Q: The target is a bacterial HTH merR-type domain-containing protein.

Target sequence: MQIGELARTTSTKVETIRFYEKIGLLPEPGRTAGNYRDYGAAHLARLSFIRRARDLGFTLDQVRELLALSDDRTRSCSAVDSVARAHLAQIDQKIADLRALRRELDEVIGQCSQGAISDCRIIEALGPSSHARH

Starting minibinder: QDKEEIADFFFELLDEMLDGGRSDDDIEELLDLLLEAGIDEADILRAAARRFPRDGPKARRIFRLLDRVFARFRQ

Predicted starting complex, target first:
């Protein structure tokens, strides 16, 4: 598939795809006879993973490390295990944070039944965490 | 890969986005990505100046957006 279809399918900007190629996060594609980029199923799967991880708040460095676990078969089992456990702990923490946010939204939505949406606590609950920004 | 080369490549992409009428939010998102990739502010500013060396609408827009992104990143 060409870059436009890959971008639409993954909801990822063409410029972001080209940047990921430049920094080595996504491998360079093959070329068609007309010299257009030709992306395969492996590119689609890898970019879909990158998109999901980024949506969950993983940094580019964290995504690179996660992808390296599947790319590098020469690493020892103990080294892979240590890295994988660290990322699993991060994933568990993100799950807990999302569950807490979901609970806060449920509570605020229940309170918004009174129709005062303009001062809705959803805005306060989702507002900038100026003291906890990452 | 050379961080200067990456930054230069990025501003080629960004110049294309400006020609394509992309929003400030779209441009800021990519600028955020450049910083997250570990390119420091000095290298970013030098690459921007190389791509947009003359004062003009594109240059003023890009440097305004860089100011926003740098401020956000420093927090």
């Amino acid at each position: 598939m060409q870059i436009g279809e890959l971008a639409r399918t993954t909801s990822t900007k063409v410029e972001t795809i080209r940047f990921y190629e430049k920094i080595g996060l996504l491998p360079e594609p093959g070329r068609t006879a007309g010299n257009y980029r030709d992306y395969g199923a492996a590119h689609l799967a890898r970019l879909s993973f990158i998109r999901r991880a980024r949506d969950l708040g993983f940094t580019l460095d964290q995504v690179r490390e996660l992808l390296a676990l599947s790319d590098d078969r020469t690493r020892s089992c103990s080294a892979v295990d240590s890295v994988a456990r660290a990322h699993l702990a991060q994933i568990d923490q993100k799950i807990a944070d999302l569950r807490a946010l979901r609970r806060e939204l449920d509570e605020v939505i229940g309170q918004c039944s009174q129709g005062a949406i303009s001062d809705c606590r959803i805005i306060e609950a989702l507002g900038p965490s100026s003291h906890a920004r990452h | 890969q050379d961080k200067e080369e990456i930054a230069d490549f990025f501003f080629e992409l960004l110049d294309e986005m400006l020609d394509g009428g992309r929003s400030d939010d779209d441009i800021e998102e990519l600028l955020d990505l450049l910083l997250e990739a570990g390119i420091d502010e000095a290298d970013i500013l030098r690459a921007a100046a190389r791509r947009f060396p003359r004062d003009g609408p594109k240059a003023r827009r890009i440097f305004r957006l860089l100011d926003r992104v740098f401020a956000r990143f420093r927090q």

All structures and binding effects here are model predictions, not experimental findings.

The first mutant is R22Y/I27L. Binder R22, in a loop, forms a salt bridge with target E15 but sits near the like-charged K13; I27 has no steady target contact. How would you describe the impact on binding?

A: Strongly negative, most likely. No reliable pose emerges, so there are no new contacts to read, and neither change can be singled out. The starting design remains the baseline.

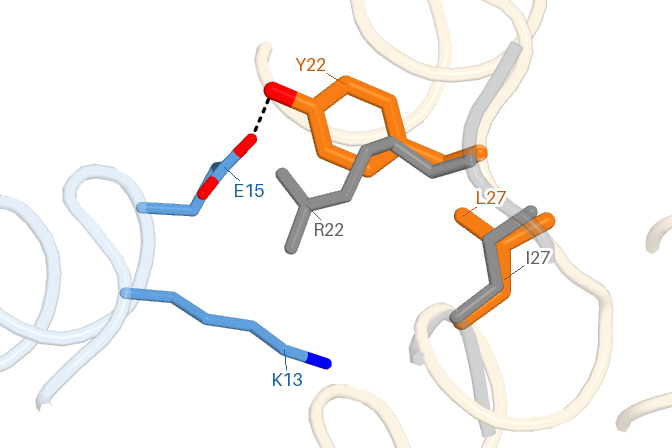
R22Y/I27L by target K13 and E15, with old side chains gray, new ones orange and target residues blue. Dashes in these pictures mark polar contacts in a single prediction; a bond that most other predictions lack is treated as absent in the text.

Q: Binder E16, in helix 1, pairs with target R18, while I39 and V69 make no steady contact. Briefly: E16S/I39V/V69A and binding?

A: Predicted to impair it severely, leaving the binder's placement uncertain. Serine cannot supply glutamate's charge, but the other two changes could also matter.

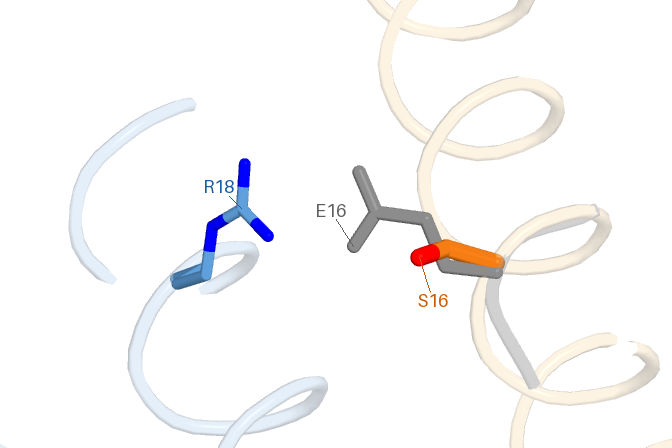
E16S overlaid on the baseline pose, with target R18.

Q: In binder helix 2, L33 rests against target F19, Y20 and L60, and L34 against F19. Suppose someone swapped in R22Q/L33M/L34I, also replacing the arginine that pairs with target E15. Would that be an upgrade?

A: No, a predicted downgrade. Binder Q22 only grazes target K13, M33 adds target T16, and I34 hardly reaches F19. Elsewhere, binder I6 gains target K22 and binder E16 nears the like-charged E15, while L30 loses target E15 and A37 loses F19. Looser packing around that aromatic ring may contribute.

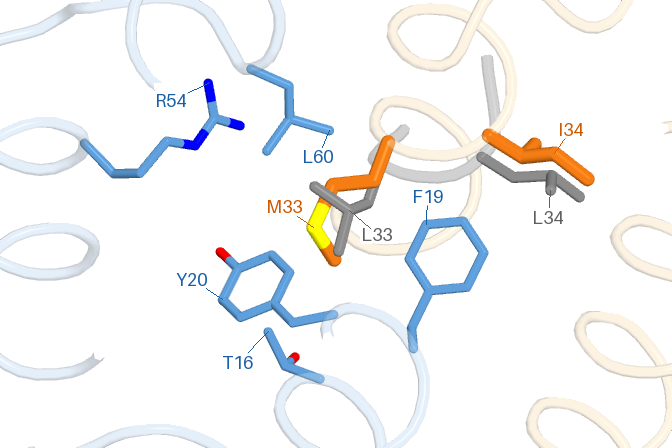
L33M/L34I with target T16, F19, Y20, R54 and L60.

Q: Binder G20, in helix 1, has no steady target contact. Classify G20K as affinity-enhancing, affinity-reducing or neutral.

A: Sharply affinity-reducing in this baseline, by prediction. The complex has no dependable pose, and since glycine had no contact to lose, the contacts don't explain it.

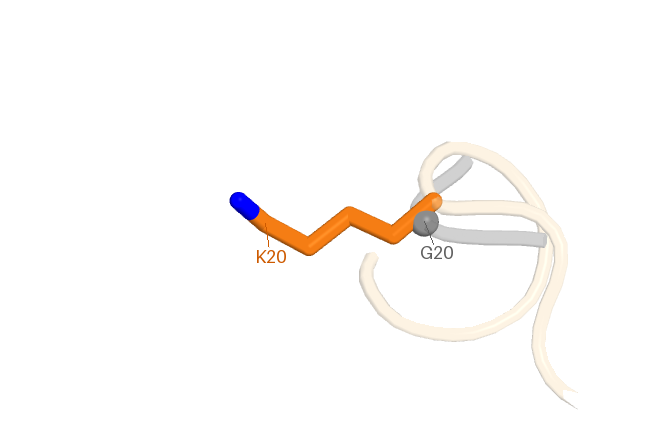
G20K overlaid on the baseline pose, with no target residue close enough to show.

Q: Binder L13 lies against target R18. Binder E36 forms a salt bridge with target R54, touches L60 and hydrogen-bonds to its backbone. Does L13V/E36K improve binding, or is it a liability?

A: It's a major predicted liability, with no convincing pose. Lysine would face a positive arginine and cannot accept a hydrogen bond, and valine has less reach than leucine. Either could be responsible.

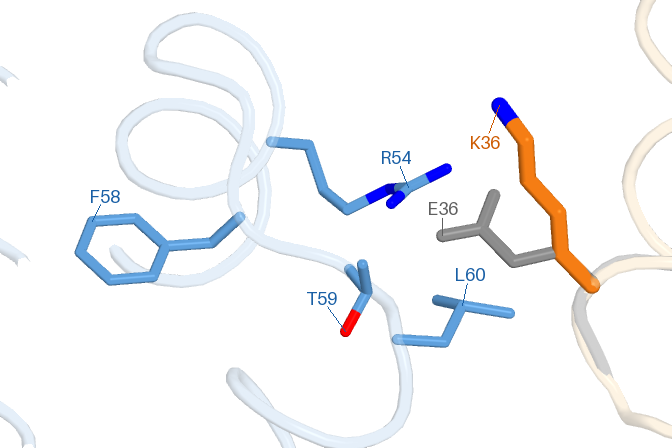
E36K overlaid on the baseline pose, with target R54, F58, T59 and L60.

Q: Binder E5 packs and pairs with target K22, binder F10 touches target F19, and binder R22 pairs with target E15. What impact would E5Q/F10W/R22Q have?

A: Very negative, most likely; the model cannot place the binder with confidence. Two charge pairs are removed, and tryptophan may crowd F19, though the effects can't be separated.

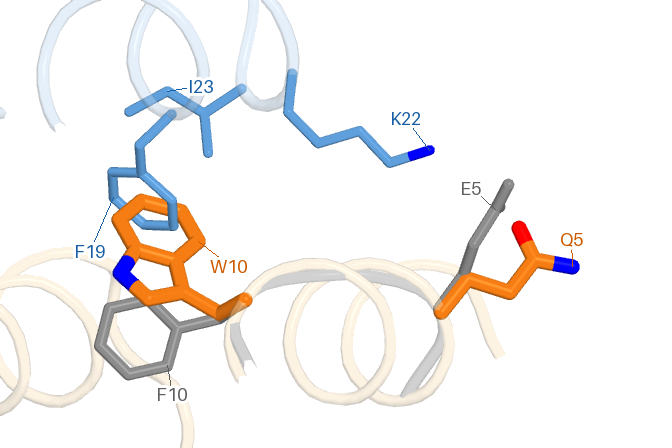
E5Q/F10W overlaid on the baseline pose, with target F19, K22 and I23.

Q: Briefly: E16S alone, replacing the binder glutamate that pairs with target R18?

A: Predicted to impair binding badly, again without a settled pose. This change is enough by itself, suggesting that the starting design leans on that salt bridge.

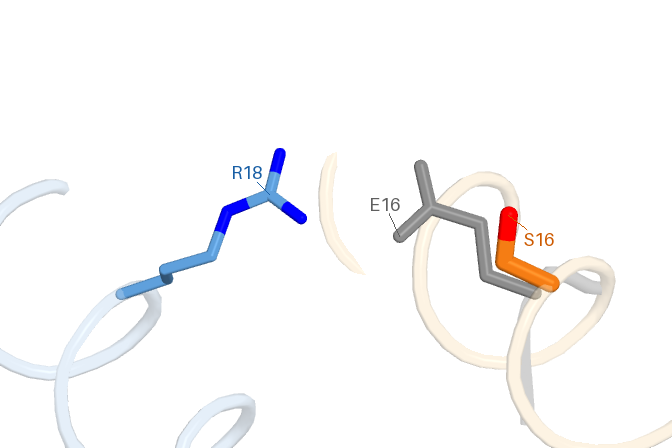
The single change E16S overlaid on the baseline pose, with target R18.

Q: Binder F9 lies against target R18 and K22, E16 pairs with target R18, and E29 with target K13. Would F9Y/E16H/E29R be an upgrade?

A: No, a steep predicted downgrade, with no trustworthy pose. Two acids facing positive residues disappear, and one becomes positive itself. That mismatch is a plausible cause, while the tyrosine's part is unknown.

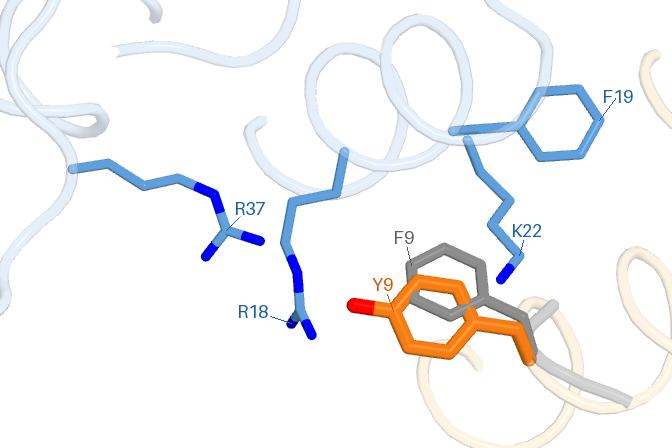
F9Y overlaid on the baseline pose, with target R18, F19, K22 and R37.

Q: Binder I39 sits in a loop without steady target contact. How would you classify I39V alone?

A: Affinity-enhancing, the model predicts, and I39V joins the baseline. Valine, one carbon smaller, makes no steady contact either, so the contacts don't account for the gain. It does show why one change can't be judged from a group like E16S/I39V/V69A.

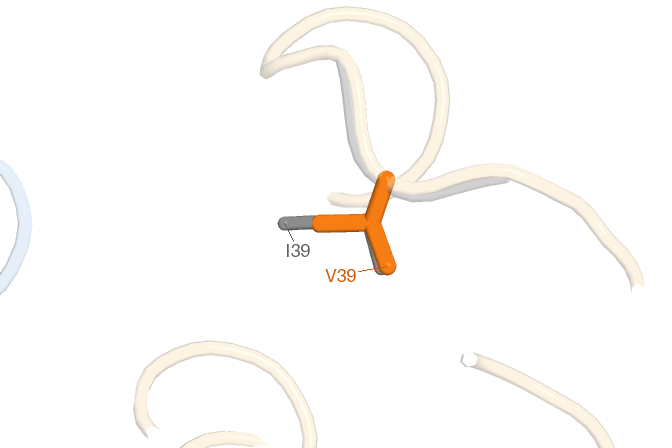
I39V, with no target residue close enough to show.

Q: In this baseline, binder L30 touches target E15, and L33 touches target F19 and L60. Does L30H/L33M help, or is it a liability?

A: It's a serious liability in the prediction. H30 still meets E15, but M33 touches T16 and F19 without L60, and binder E36 loses its hydrogen bond to the L60 backbone. A weaker hold around target L60 may be the cost, although the polar histidine could share the blame.

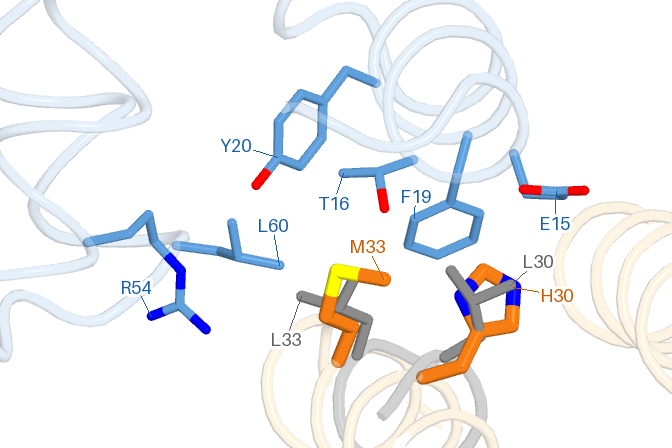
L30H/L33M with target E15, T16, F19, Y20, R54 and L60.

Q: Binder F10 touches target F19, binder R22 sits between target E15 and K13, and the binder's own R54, in a loop, has no steady contact. How would you describe the impact of F10V/R22D/R54H?

A: Positive, most likely, and all three enter the baseline. V10 keeps F19, and H54 stays out of contact. D22 reverses the arrangement, pairing with target K13 while sitting near the like-charged E15. Binder L30 shifts from E15 to F19, I6 loses F19, and E29 loses K13. An acid may suit this spot beside K13, but no change is isolated.

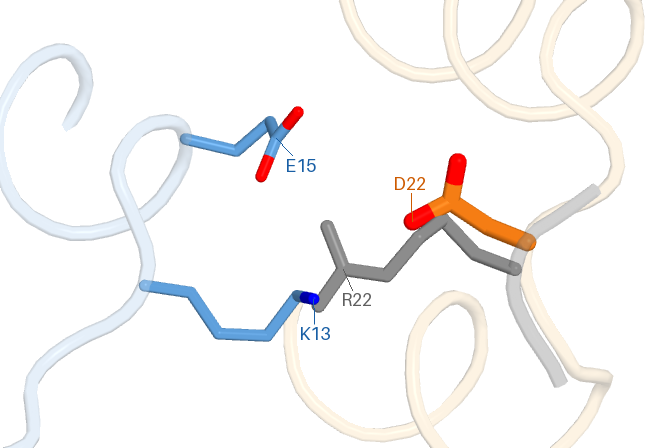
R22D with target K13 and E15.

Q: Binder E5 pairs with target K22, I6 touches target I23, and D22 pairs with target K13. Briefly: E5D/I6T/D22W and binding?

A: Expected to impair it heavily; no clear pose remains. Aspartate shortens the reach toward K22, threonine makes a hydrophobic contact more polar, and tryptophan removes a charge pair. Any of these might contribute.

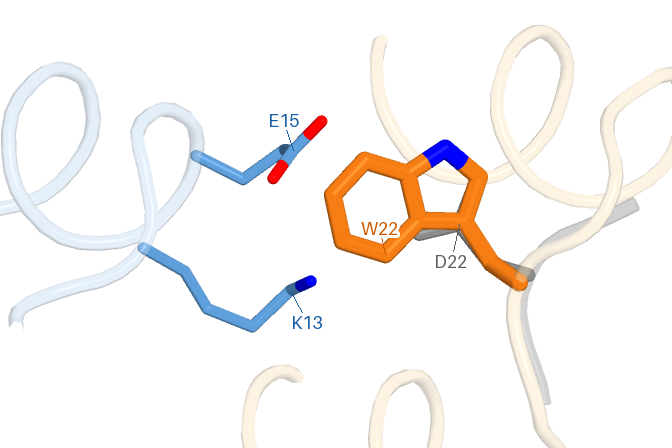
D22W overlaid on the baseline pose, with target K13 and E15.

Q: Binder L13 and E16 both engage target R18, and E36 engages target R54 and L60. Suppose someone swapped in L13E/E16I/E36K. An upgrade?

A: No, a large predicted downgrade, and the pose is unresolved. Moving the acid from binder position 16 to 13 does not rescue this combination, which again puts lysine opposite target R54. That repulsion is a suspect, though never tested alone.

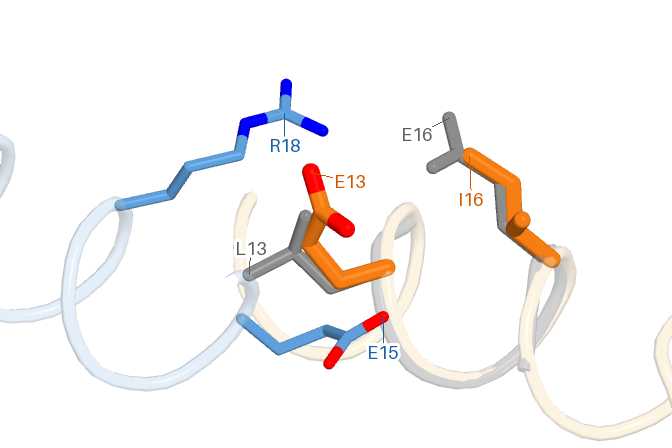
L13E/E16I overlaid on the baseline pose, with target E15 and R18.

Q: Binder I6 now touches only target I23, and G20 has no steady contact. Classify I6L/G20K.

A: Predicted to be affinity-enhancing, so both changes join the baseline. L6 spans target F19, K22 and I23, and K20 forms a salt bridge with target E15. Leucine's shape may fill that patch better, while lysine offers E15 the positive partner it lost with R22D. G20K alone fared very poorly in the starting design, so its effect seems to depend on the surrounding sequence.

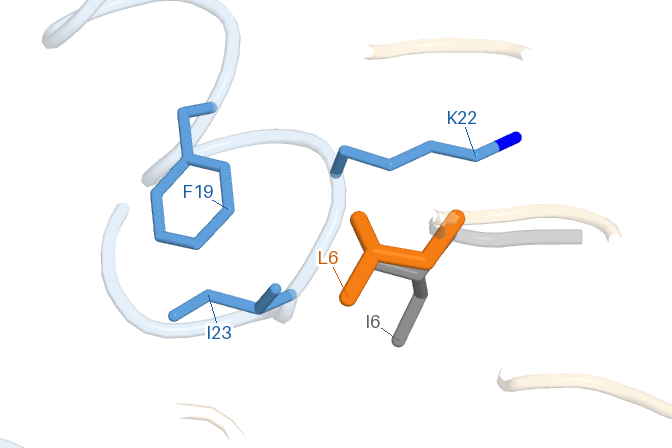
I6L with target F19, K22 and I23.

Q: Binder P53 is a loop residue with no steady target contact. Does P53R improve binding, or is it a liability?

A: Neither; it's predicted to be neutral, and the baseline stays. Arginine finds no steady partner on the target, which probably explains the indifference.

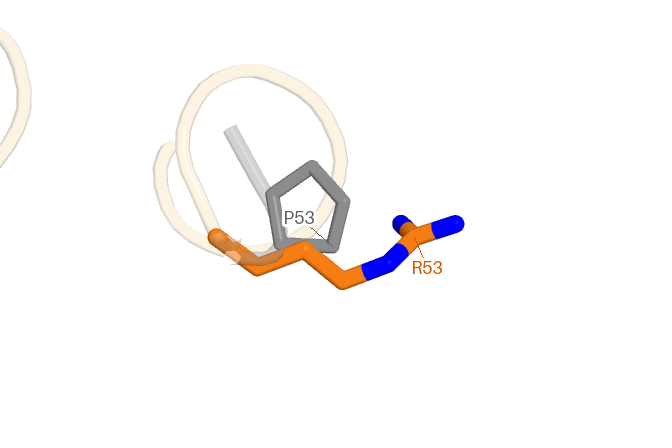
P53R, with no target residue close enough to show.

Q: Binder L30 rests on target F19. What is the impact of L30M?

A: Negligible, most likely, so leucine stays. Methionine keeps F19 and also reaches target E15. Either flexible or branched hydrophobic side chains seem to fit, and an extra contact need not bring a gain.

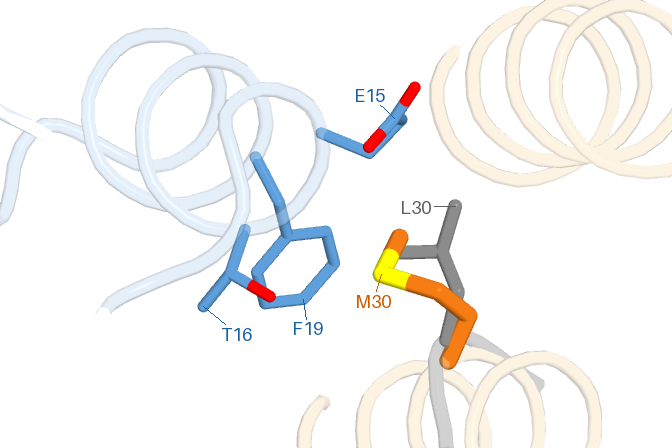
L30M with target E15, T16 and F19.

Q: Binder L14, in helix 1, makes no steady target contact. Briefly: L14V and binding?

A: No appreciable effect is predicted, and it isn't kept. Valine also stays clear of the target, and the binder appears to tolerate the smaller side chain.

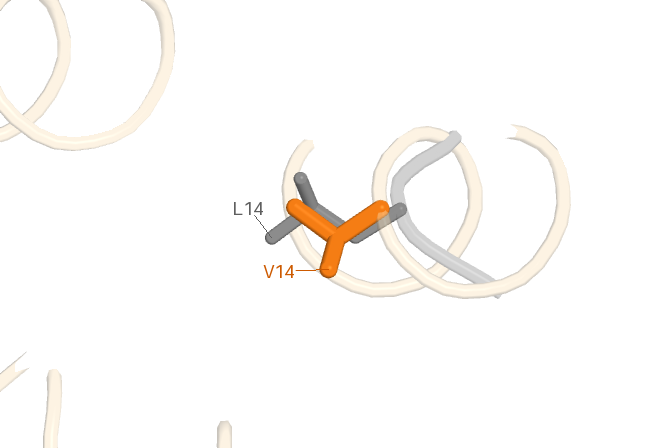
L14V, with no target residue close enough to show.

Q: Binder E16 pairs with target R18, L30 touches target F19, and R46, in helix 3, has no steady contact. Would E16S/L30M/R46A be an upgrade?

A: No, more of a wash by prediction, leaving the baseline unchanged. S16 gives up the salt bridge, M30 touches E15 and F19, and A46 makes no contact. E16S was very costly in the starting design. Perhaps the improved interface can spare that pair, or the accompanying changes compensate.

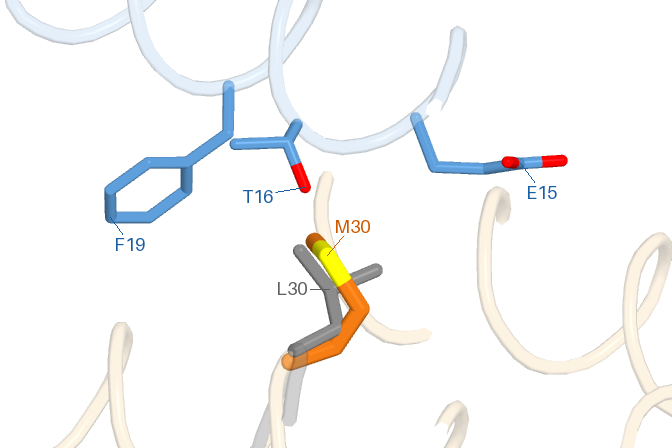
L30M in the triple mutant, with target E15, T16 and F19.

Q: Binder F9 touches target R18 and K22, L13 touches target E15 and R18, and E36 holds target R54 and L60. Classify F9L/L13A/E36N.

A: Strongly affinity-reducing, the model suggests, with no credible pose. Smaller side chains would cover less of the long stems of R18 and K22, and asparagine lacks the charge to pair with R54. Their separate costs are unknown.

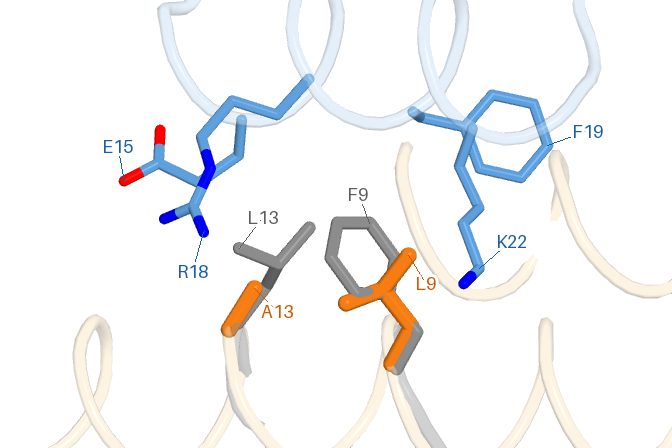
F9L/L13A overlaid on the baseline pose, with target E15, R18, F19 and K22.

Q: Which design comes out best overall?

A: The one carrying I6L/F10V/G20K/R22D/I39V/R54H. It is predicted to bind far better than the start, with a confidently modelled interface.

Final sequence: QDKEELADFVFELLDEMLDKGDSDDDIEELLDLLLEAGVDEADILRAAARRFPHDGPKARRIFRLLDRVFARFRQ

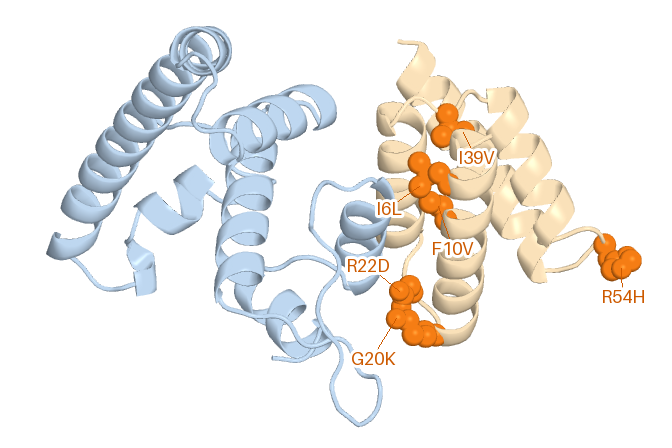
The final complex, with the target pale blue, the binder pale orange and side chains that differ from the start as orange spheres.

Q: What does this target want from a binder?

A: The predictions favor a hydrophobic center around target F19, supplied by binder L6, V10, L30 and L33, with L6 extending to I23 and L33 to L60. Methionine also serves at position 30. Binder F9 and L13 provide nonpolar cover for target R18, with F9 also on K22, and binder M17 rests against target E15.

Around that center, they favor complementary charges: binder E5 for target K22, D22 and D26 for target K13, and E36 for target R54 and the L60 backbone. Binder E16 pairs with target R18 and matters most in the starting design. Binder K20 pairs with target E15, but is favored only alongside the other retained changes. Valine is preferred at binder position 39, for reasons the contacts don't reveal.

The predictions argue against positive residues facing target R54, bulky aromatics at binder position 22, shrinking L13, and replacing L33 with methionine. Each warning comes from mutants with several changes, so none is pinned to a single residue.